The chemical problem at this site was to cover a band of aliphatic side chains, spread over several helices, while accommodating the arginines and exposed backbone groups around it. The target was a DNA glycosylase/AP lyase H2TH DNA-binding domain-containing protein from Actinomycetota. All structures and binding effects described here were predicted computationally, and none was measured.

Target sequence: MDQARLAGVGNLIADEALWKAGLDPRRPASSLTTAETRRLHRHLRAVVSDLLERGGSHLGDLLAARVPGGRCPRDGEPLARDQVGGRTTWWCPRHQR

Starting minibinder: MKKKTKKEILLELAEQALDALFLFLLFISKSSSDNGDDKKDETIFEVIFEFADFFELLLKELE

Here is the predicted structure of the unmutated complex.
Amino acid sequence: MDQARLAGVGNLIADEALWKAGLDPRRPASSLTTAETRRLHRHLRAVVSDLLERGGSHLGDLLAARVPGGRCPRDGEPLARDQVGGRTTWWCPRHQR
Amino acid sequence: MKKKTKKEILLELAEQALDALFLFLLFISKSSSDNGDDKKDETIFEVIFEFADFFELLLKELE
Repeated sequence: MDQARLAGVGNLIADEALWKAGLDPRRPASSLTTAETRRLHRHLRAVVSDLLERGGSHLGDLLAARVPGGRCPRDGEPLARDQVGGRTTWWCPRHQR
Repeated sequence: MKKKTKKEILLELAEQALDALFLFLLFISKSSSDNGDDKKDETIFEVIFEFADFFELLLKELE
């Protein structure tokens, strides 16, 4: 089995949901407010549903931008990149807090 | 006899897992204990990724 393909789905889900929810991936999980947790839950549901129902048709904008020199599709900010838990994550430092 | 598609089964399982994740996140944010949570200091990215690992395994089993 191609490990990169399976890990790609998990990375995709995490990066997309956090980008949509406006949350910095490096936040401690325990630091989220109730409102932030509800927002993340909603966006996680939407991302998973899109993958299963529509093959991920609404995920392409951020997915394509996750390259060196890539910019946030919402606001044009250069995307940040870092290793978190041994995995690369990309986020917009302007609106993901 | 039920005629649930594989897709419907995955959505139901995913919904249940996401609801459990939601409750877990609410619990750890309300629980300010120092040693009570194994997820206390993990980043939100890592927590989601653990869920996504389970989800990917589930997809493989249902294919």

The 63-residue binder met the target with two helices and their connecting loop. Each variant was built on, and compared with, the best design so far, called the incumbent. Residues belong to the binder unless marked as the target's.

## Variant 1

Leu25Met + Leu26Ile + Lys60Arg made no real difference to the calculation, so the starting design stayed. In helix 1, Met25 reached target Leu40 instead of Thr37, while Ile26 kept leucine's contacts with target Thr34 and Thr37. Position 60, in helix 2, had no stable partner either way.

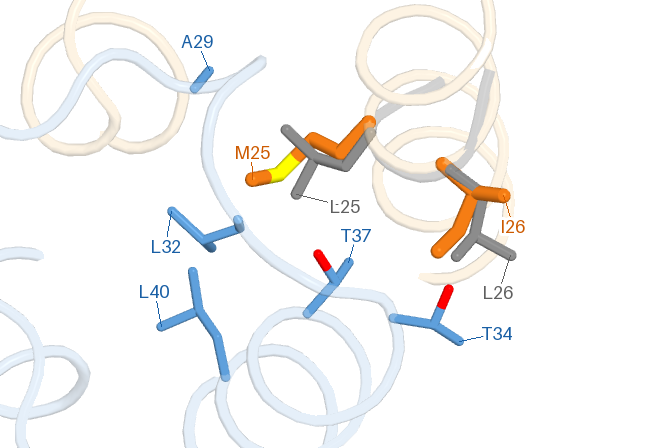
Leu25Met and Leu26Ile, with old side chains in gray, new ones in orange, and target residues including Thr34, Thr37 and Leu40 in blue. Only one of the repeated predictions is pictured each time, with dashes for its possible hydrogen bonds; a bond that most other predictions lack is treated as absent in the text.

## Variant 2

The model rated Leu26His + Phe45Val + Lys60Arg level with the incumbent. Val45, early in helix 2, kept the backbone hydrogen bond to target Pro25 but lost the ring's contacts with target Ala14, Arg87 and Thr89, and His26 only grazed target Thr34. Possibly in compensation, Arg60 met target Leu6 and Asp53 formed a salt bridge with target Arg87.

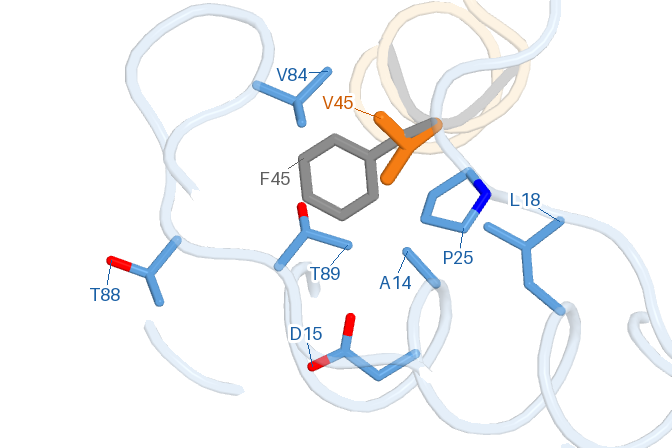
Phe45Val among target Ala14, Leu18, Pro25, Val84 and Thr89.

## Variant 3

Phe49Met + Phe51Ile, both in helix 2, was neither favored nor disfavored. Methionine covered target Gly10, Asn11 and Arg87 as phenylalanine had, suggesting that position 49 did not require a ring. Ile51 lost touch with target Val48, and Leu59 replaced Leu10 and Phe55 against target Leu52.

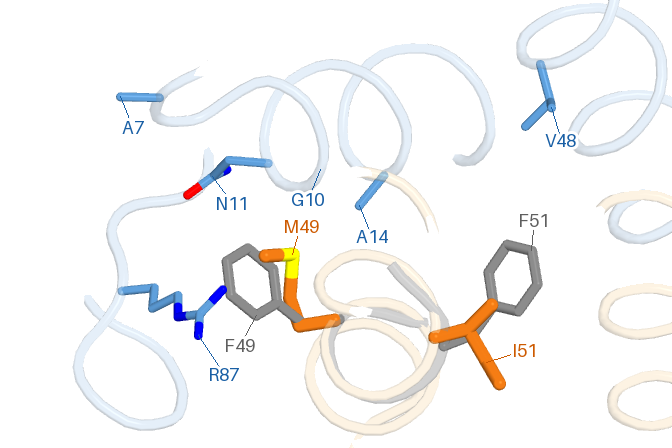
Phe49Met and Phe51Ile with target Gly10, Asn11, Val48 and Arg87.

## Variant 4

Asp19Arg + Ile44Tyr + Glu46Ser was strongly disfavored by the calculation. The binder could not be placed reliably, leaving only the old contacts as clues. Asp19 had hydrogen-bonded to target His41, Glu46 had rested on target Val84 and Gly85, and Ile44 had filled a pocket of target Leu18, Pro25, Ala29, Leu32 and Leu40. Tyrosine may have been too bulky there, although the other substitutions could share the blame.

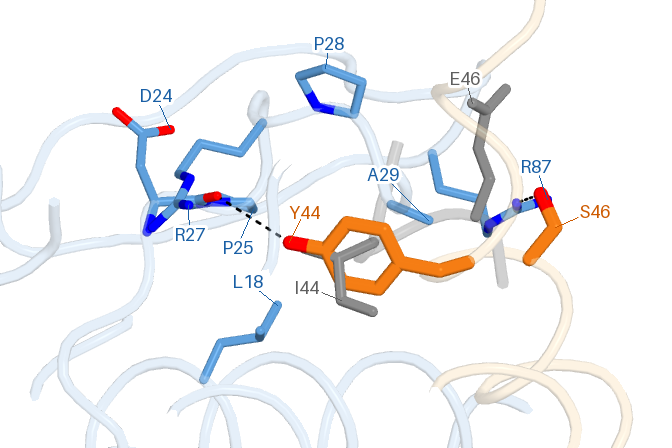
Ile44Tyr and Glu46Ser with target Leu18, Pro25, Ala29 and Arg87.

## Variant 5

Leu10Val was more likely to bind, by the model, and became the incumbent. The shorter helix 1 side chain still lay against target Leu52, while Lys7 gained a hydrogen bond to that residue's backbone and Phe55 reached target Val9. Less bulk perhaps let this end of the binder settle more comfortably.

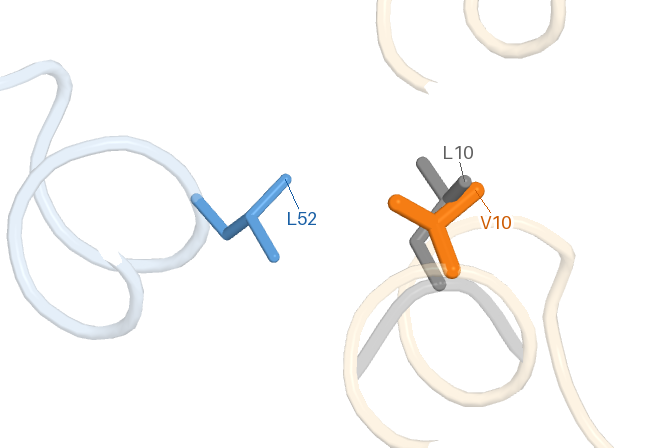
Leu10Val beside target Leu52.

## Variant 6

The calculation disfavored Ala14Met. The helix 1 alanine had only brushed target Val48, whereas methionine pressed against target Val48 and Leu52. However, Glu15 lost its packing against target Arg45, and Leu18 left target Val48, so the extra bulk may have displaced its neighbors.

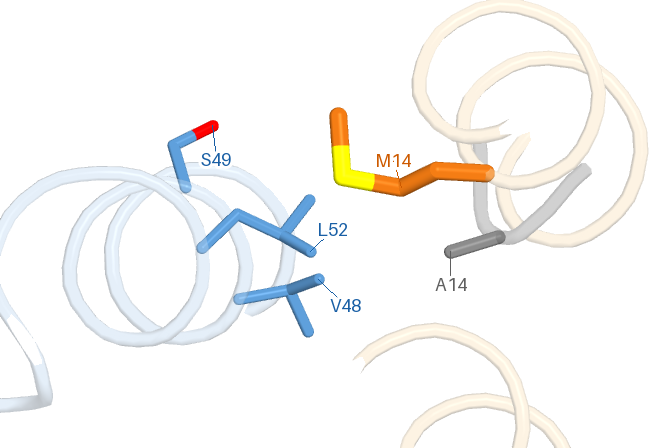
Ala14Met facing target Val48, Ser49 and Leu52.

## Variant 7

With Lys7Leu, binding became less likely in the model. Leucine still touched target Leu52, but it had no amine to donate a hydrogen bond to that residue's backbone. This loss plausibly outweighed a new contact between Phe55 and target Leu51.

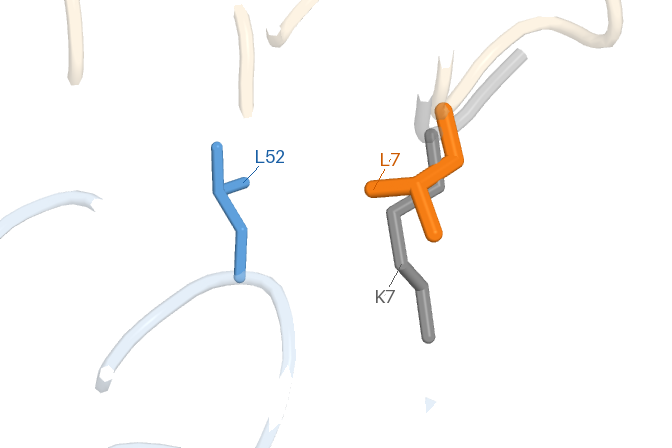
Lys7Leu next to target Leu52.

## Variant 8

Leu25Met alone left the prediction essentially unchanged and was not kept. Methionine again moved from target Thr37 to Leu40, while Ile44 exchanged target Leu40 for Leu23. Nonpolar contact seemed to be redistributed without any net gain.

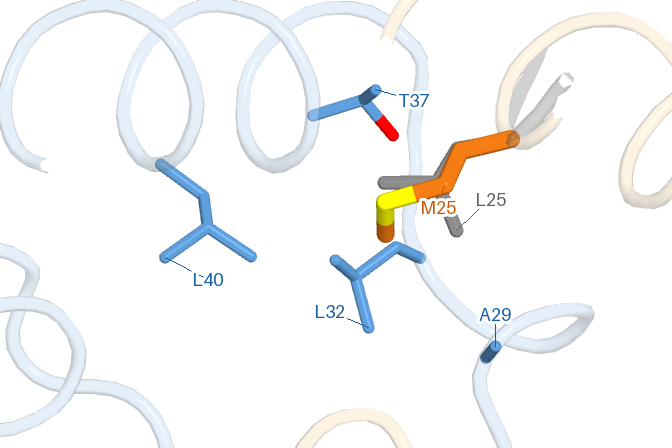
Leu25Met near target Thr37 and Leu40.

## Variant 9

Glu15Phe + Ile48Val + Phe49Leu was favored by the calculation, and all three substitutions joined Val10 in the incumbent. Phe15 lay against target Arg45, giving up glutamate's salt bridge, and Asp19 also lost its bridge to that arginine. In helix 2, Val48 kept target Ala14, Leu40 and Leu44 but released target Leu18, while Leu49 added target Ala14 to the ring's former partners.

Nearby, Phe51 reached target Leu44 and Asp53 paired with target Arg87. Smaller side chains may have seated helix 2 better, but no single substitution could be credited.

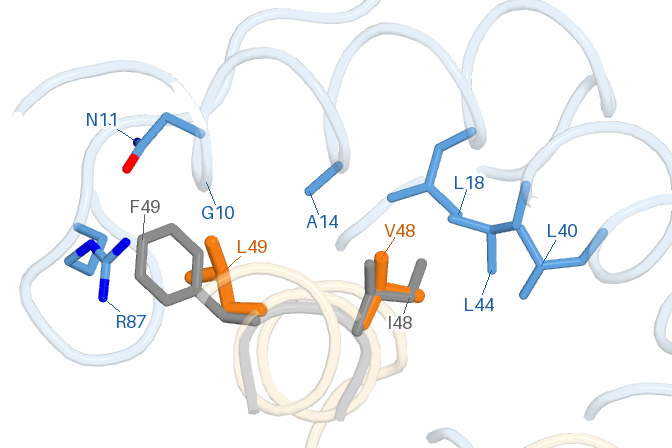
Phe49Leu and Ile48Val against target Gly10, Asn11, Ala14, Leu44 and Arg87.

## Variant 10

By the model, Lys7Ala + Leu18Met + Leu59Phe was less likely to bind. Met18 added target Val48 and Phe59 settled onto target Leu52, but Ala7 lost the hydrogen bond and most of the packing that lysine had supplied there. That echoed Lys7Leu, although Val48 also parted from target Leu44, and Leu49 from target Ala14.

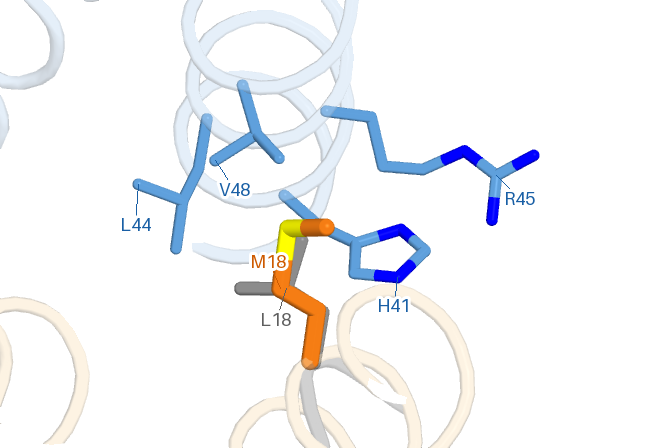
Leu18Met among target His41, Leu44, Arg45 and Val48.

## Variant 11

Leu11Val + Leu25Ala made binding far less likely in the model. Val11 still met target Leu52, but Ala25 no longer reached target Thr37. Val10, Leu26 and Ile28 also lost target Leu52, Thr34 and Ala29, respectively. Trimming both leucines together probably loosened helix 1 along much of its length.

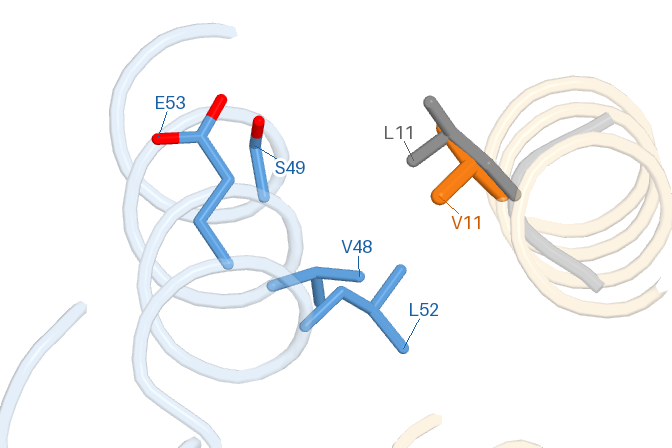
Leu11Val beside target Val48, Ser49, Leu52 and Glu53.

## Variant 12

The calculation favored Ala52Gly + Glu63Gln, and both were carried forward. In helix 2, alanine had rested on target Gly10 and Ile13, whereas glycine only skimmed target Gly10, so added packing was not the explanation. At the C terminus, Glu63 had sat near target Asp2, and neutral glutamine made no lasting contact. Relief of that repulsion may have helped, as might extra room at position 52.

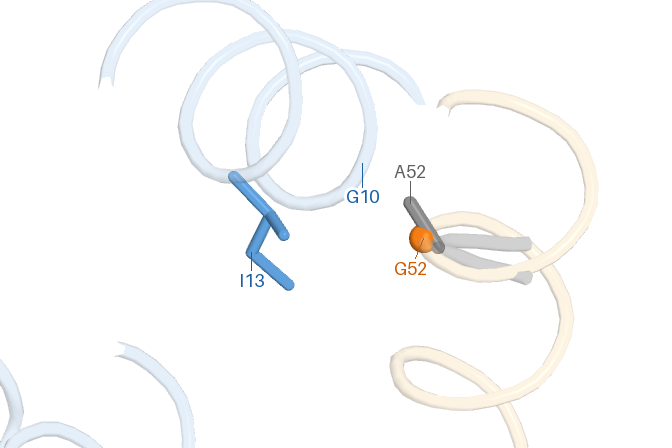
Ala52Gly opposite target Gly10 and Ile13.

## Variant 13

Lys40Ala was about as likely to bind as the incumbent, by the model, and was not adopted. The loop lysine had no steady partner, while Ala40 made a backbone hydrogen bond to target Ser30. Lys40 had made such a bond in the starting design, so it apparently did not require alanine.

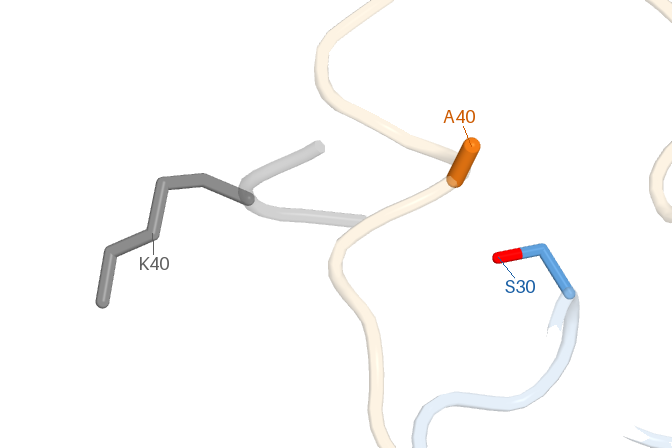
Lys40Ala near target Ser30, with the old binder overlaid on the new pose.

## Variant 14

Ser29Asn + Gly52Lys was heavily disfavored in the calculation. Late in helix 1, Asn29 hydrogen-bonded to the backbone of target Ser30 and Leu32, which serine had scarcely reached. Lys52 lay on target Gly10 and brought positive charge close to target Arg87, whose salt bridge with Asp53 disappeared. Repulsion was a plausible cause, though a cost from Asn29 could not be excluded.

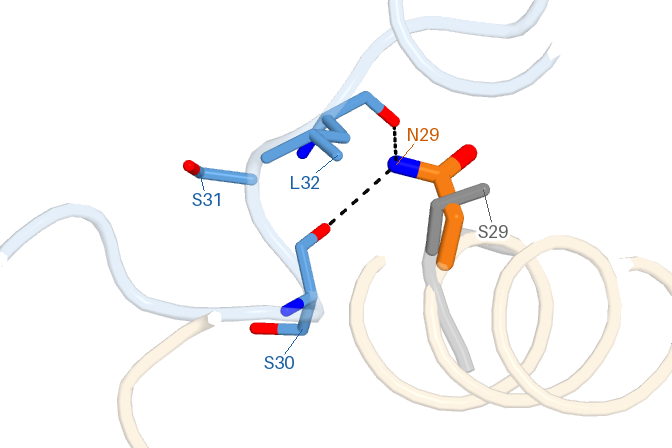
Ser29Asn alongside target Ser30, Ser31 and Leu32.

## Variant 15

The model judged Ser29Ile + Lys40Ala + Ile44Val less likely to bind. Ile29 made fuller contact than serine with target Ser30 and Leu32, and position 40 stayed unengaged. Val44 kept the backbone hydrogen bond to target Arg27 but lost target Ala29 and Leu40. Leu26, Val47 and Leu49 also shed packing, and this variant alone could not identify the cause.

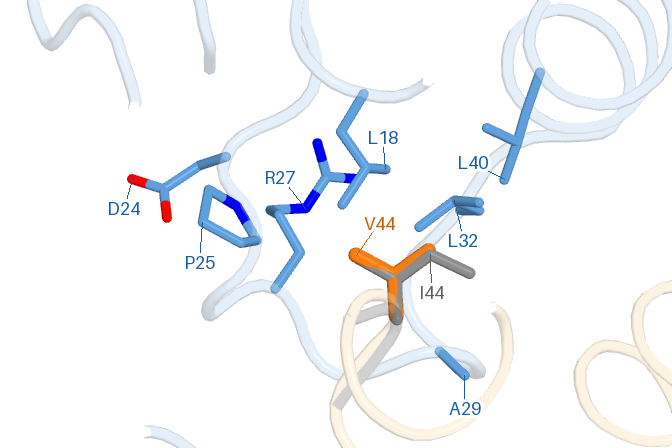
Ile44Val among target Leu18, Pro25, Ala29, Leu32 and Leu40.

## Variant 16

Leu18Ile + Ile44Val + Glu56Gln came out roughly even in the calculation, and the incumbent stood. Val44 lost the same contacts as before, and Gln56 gave up target Leu6 and the hydrogen bond to the backbone of target Gly10. These losses may have been offset as Ile18 added target His41 and Val48, and Asp19 paired with target Arg45.

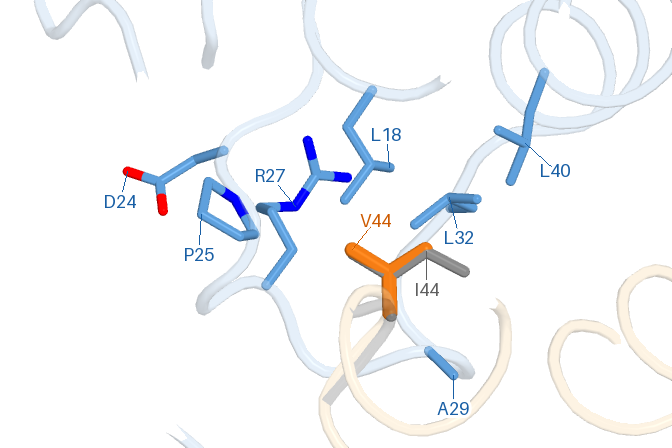
Ile44Val with target Pro25, Arg27, Ala29 and Leu40.

## Variant 17

Lys40Ala + Ile44Val brought no appreciable predicted change and was not retained. Ala40 just brushed target Ser30, and Val44 held target Leu18, Pro25 and Leu32 plus its backbone bond, so the pocket appeared to tolerate a smaller branched residue. Variant 15 differed only by Ser29Ile, which implicated that substitution in the earlier decline, at least in this combination.

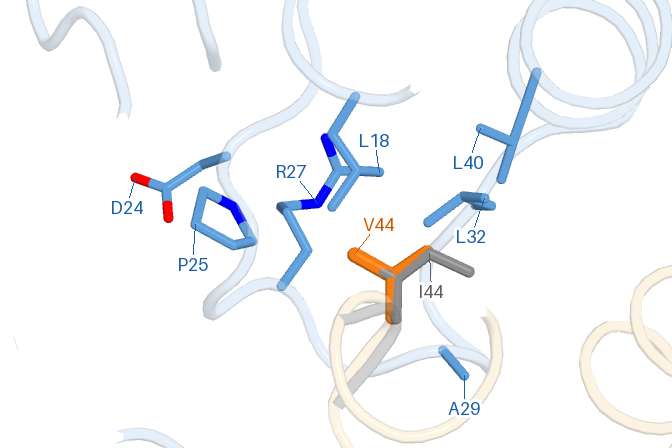
Ile44Val surrounded by target Leu18, Pro25, Arg27 and Leu32.

## The final design

The best design was variant 12, carrying Leu10Val + Glu15Phe + Ile48Val + Phe49Leu + Ala52Gly + Glu63Gln. By the model, it was far more likely to bind than the start, and its interface was predicted with confidence.

Final sequence: MKKKTKKEIVLELAFQALDALFLFLLFISKSSSDNGDDKKDETIFEVVLEFGDFFELLLKELQ

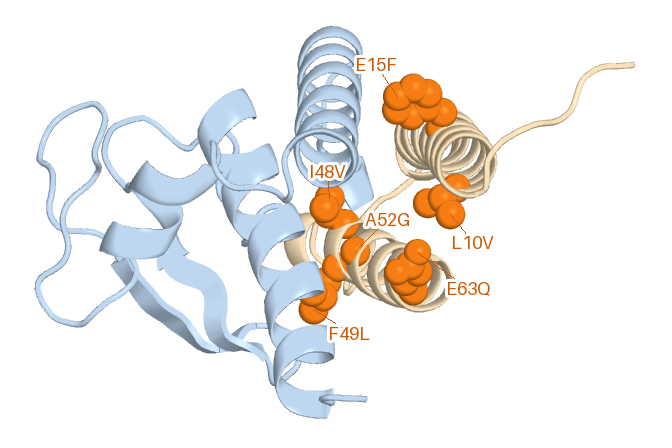
The final complex, with the target in pale blue, the binder in pale orange and side chains that differ from the start as orange spheres.

## What the target wanted

The predictions favored a largely nonpolar helix 1 face, with Val10 and Leu11 on target Leu52, Phe15 and Leu18 against target Arg45, and Phe22, Leu25 and Leu26 around target Thr37. They preferred lysine at position 7, probably for its ability to donate a hydrogen bond, although the final model showed only packing there.

In helix 2, they favored a branched aliphatic residue, isoleucine or valine, at position 44, with backbone hydrogen bonds from positions 44 and 45 to target Arg27 and Pro25. The preferred combination put modest aliphatic side chains at 48 and 49 and glycine at 52, while Phe51 and Phe55 covered target Ile13 and Val48. It also paired Asp53 with target Arg87 and left the side chain at 63 neutral.

The calculations argued against extra bulk at 14, isoleucine at 29 and a nonpolar residue at 7. The largest predicted losses came from combinations that included tyrosine at 44, placed lysine at 52 near target Arg87, or shortened Leu11 and Leu25 together. A new contact was a poor guide by itself, since several disfavored variants gained one while neighboring residues lost theirs.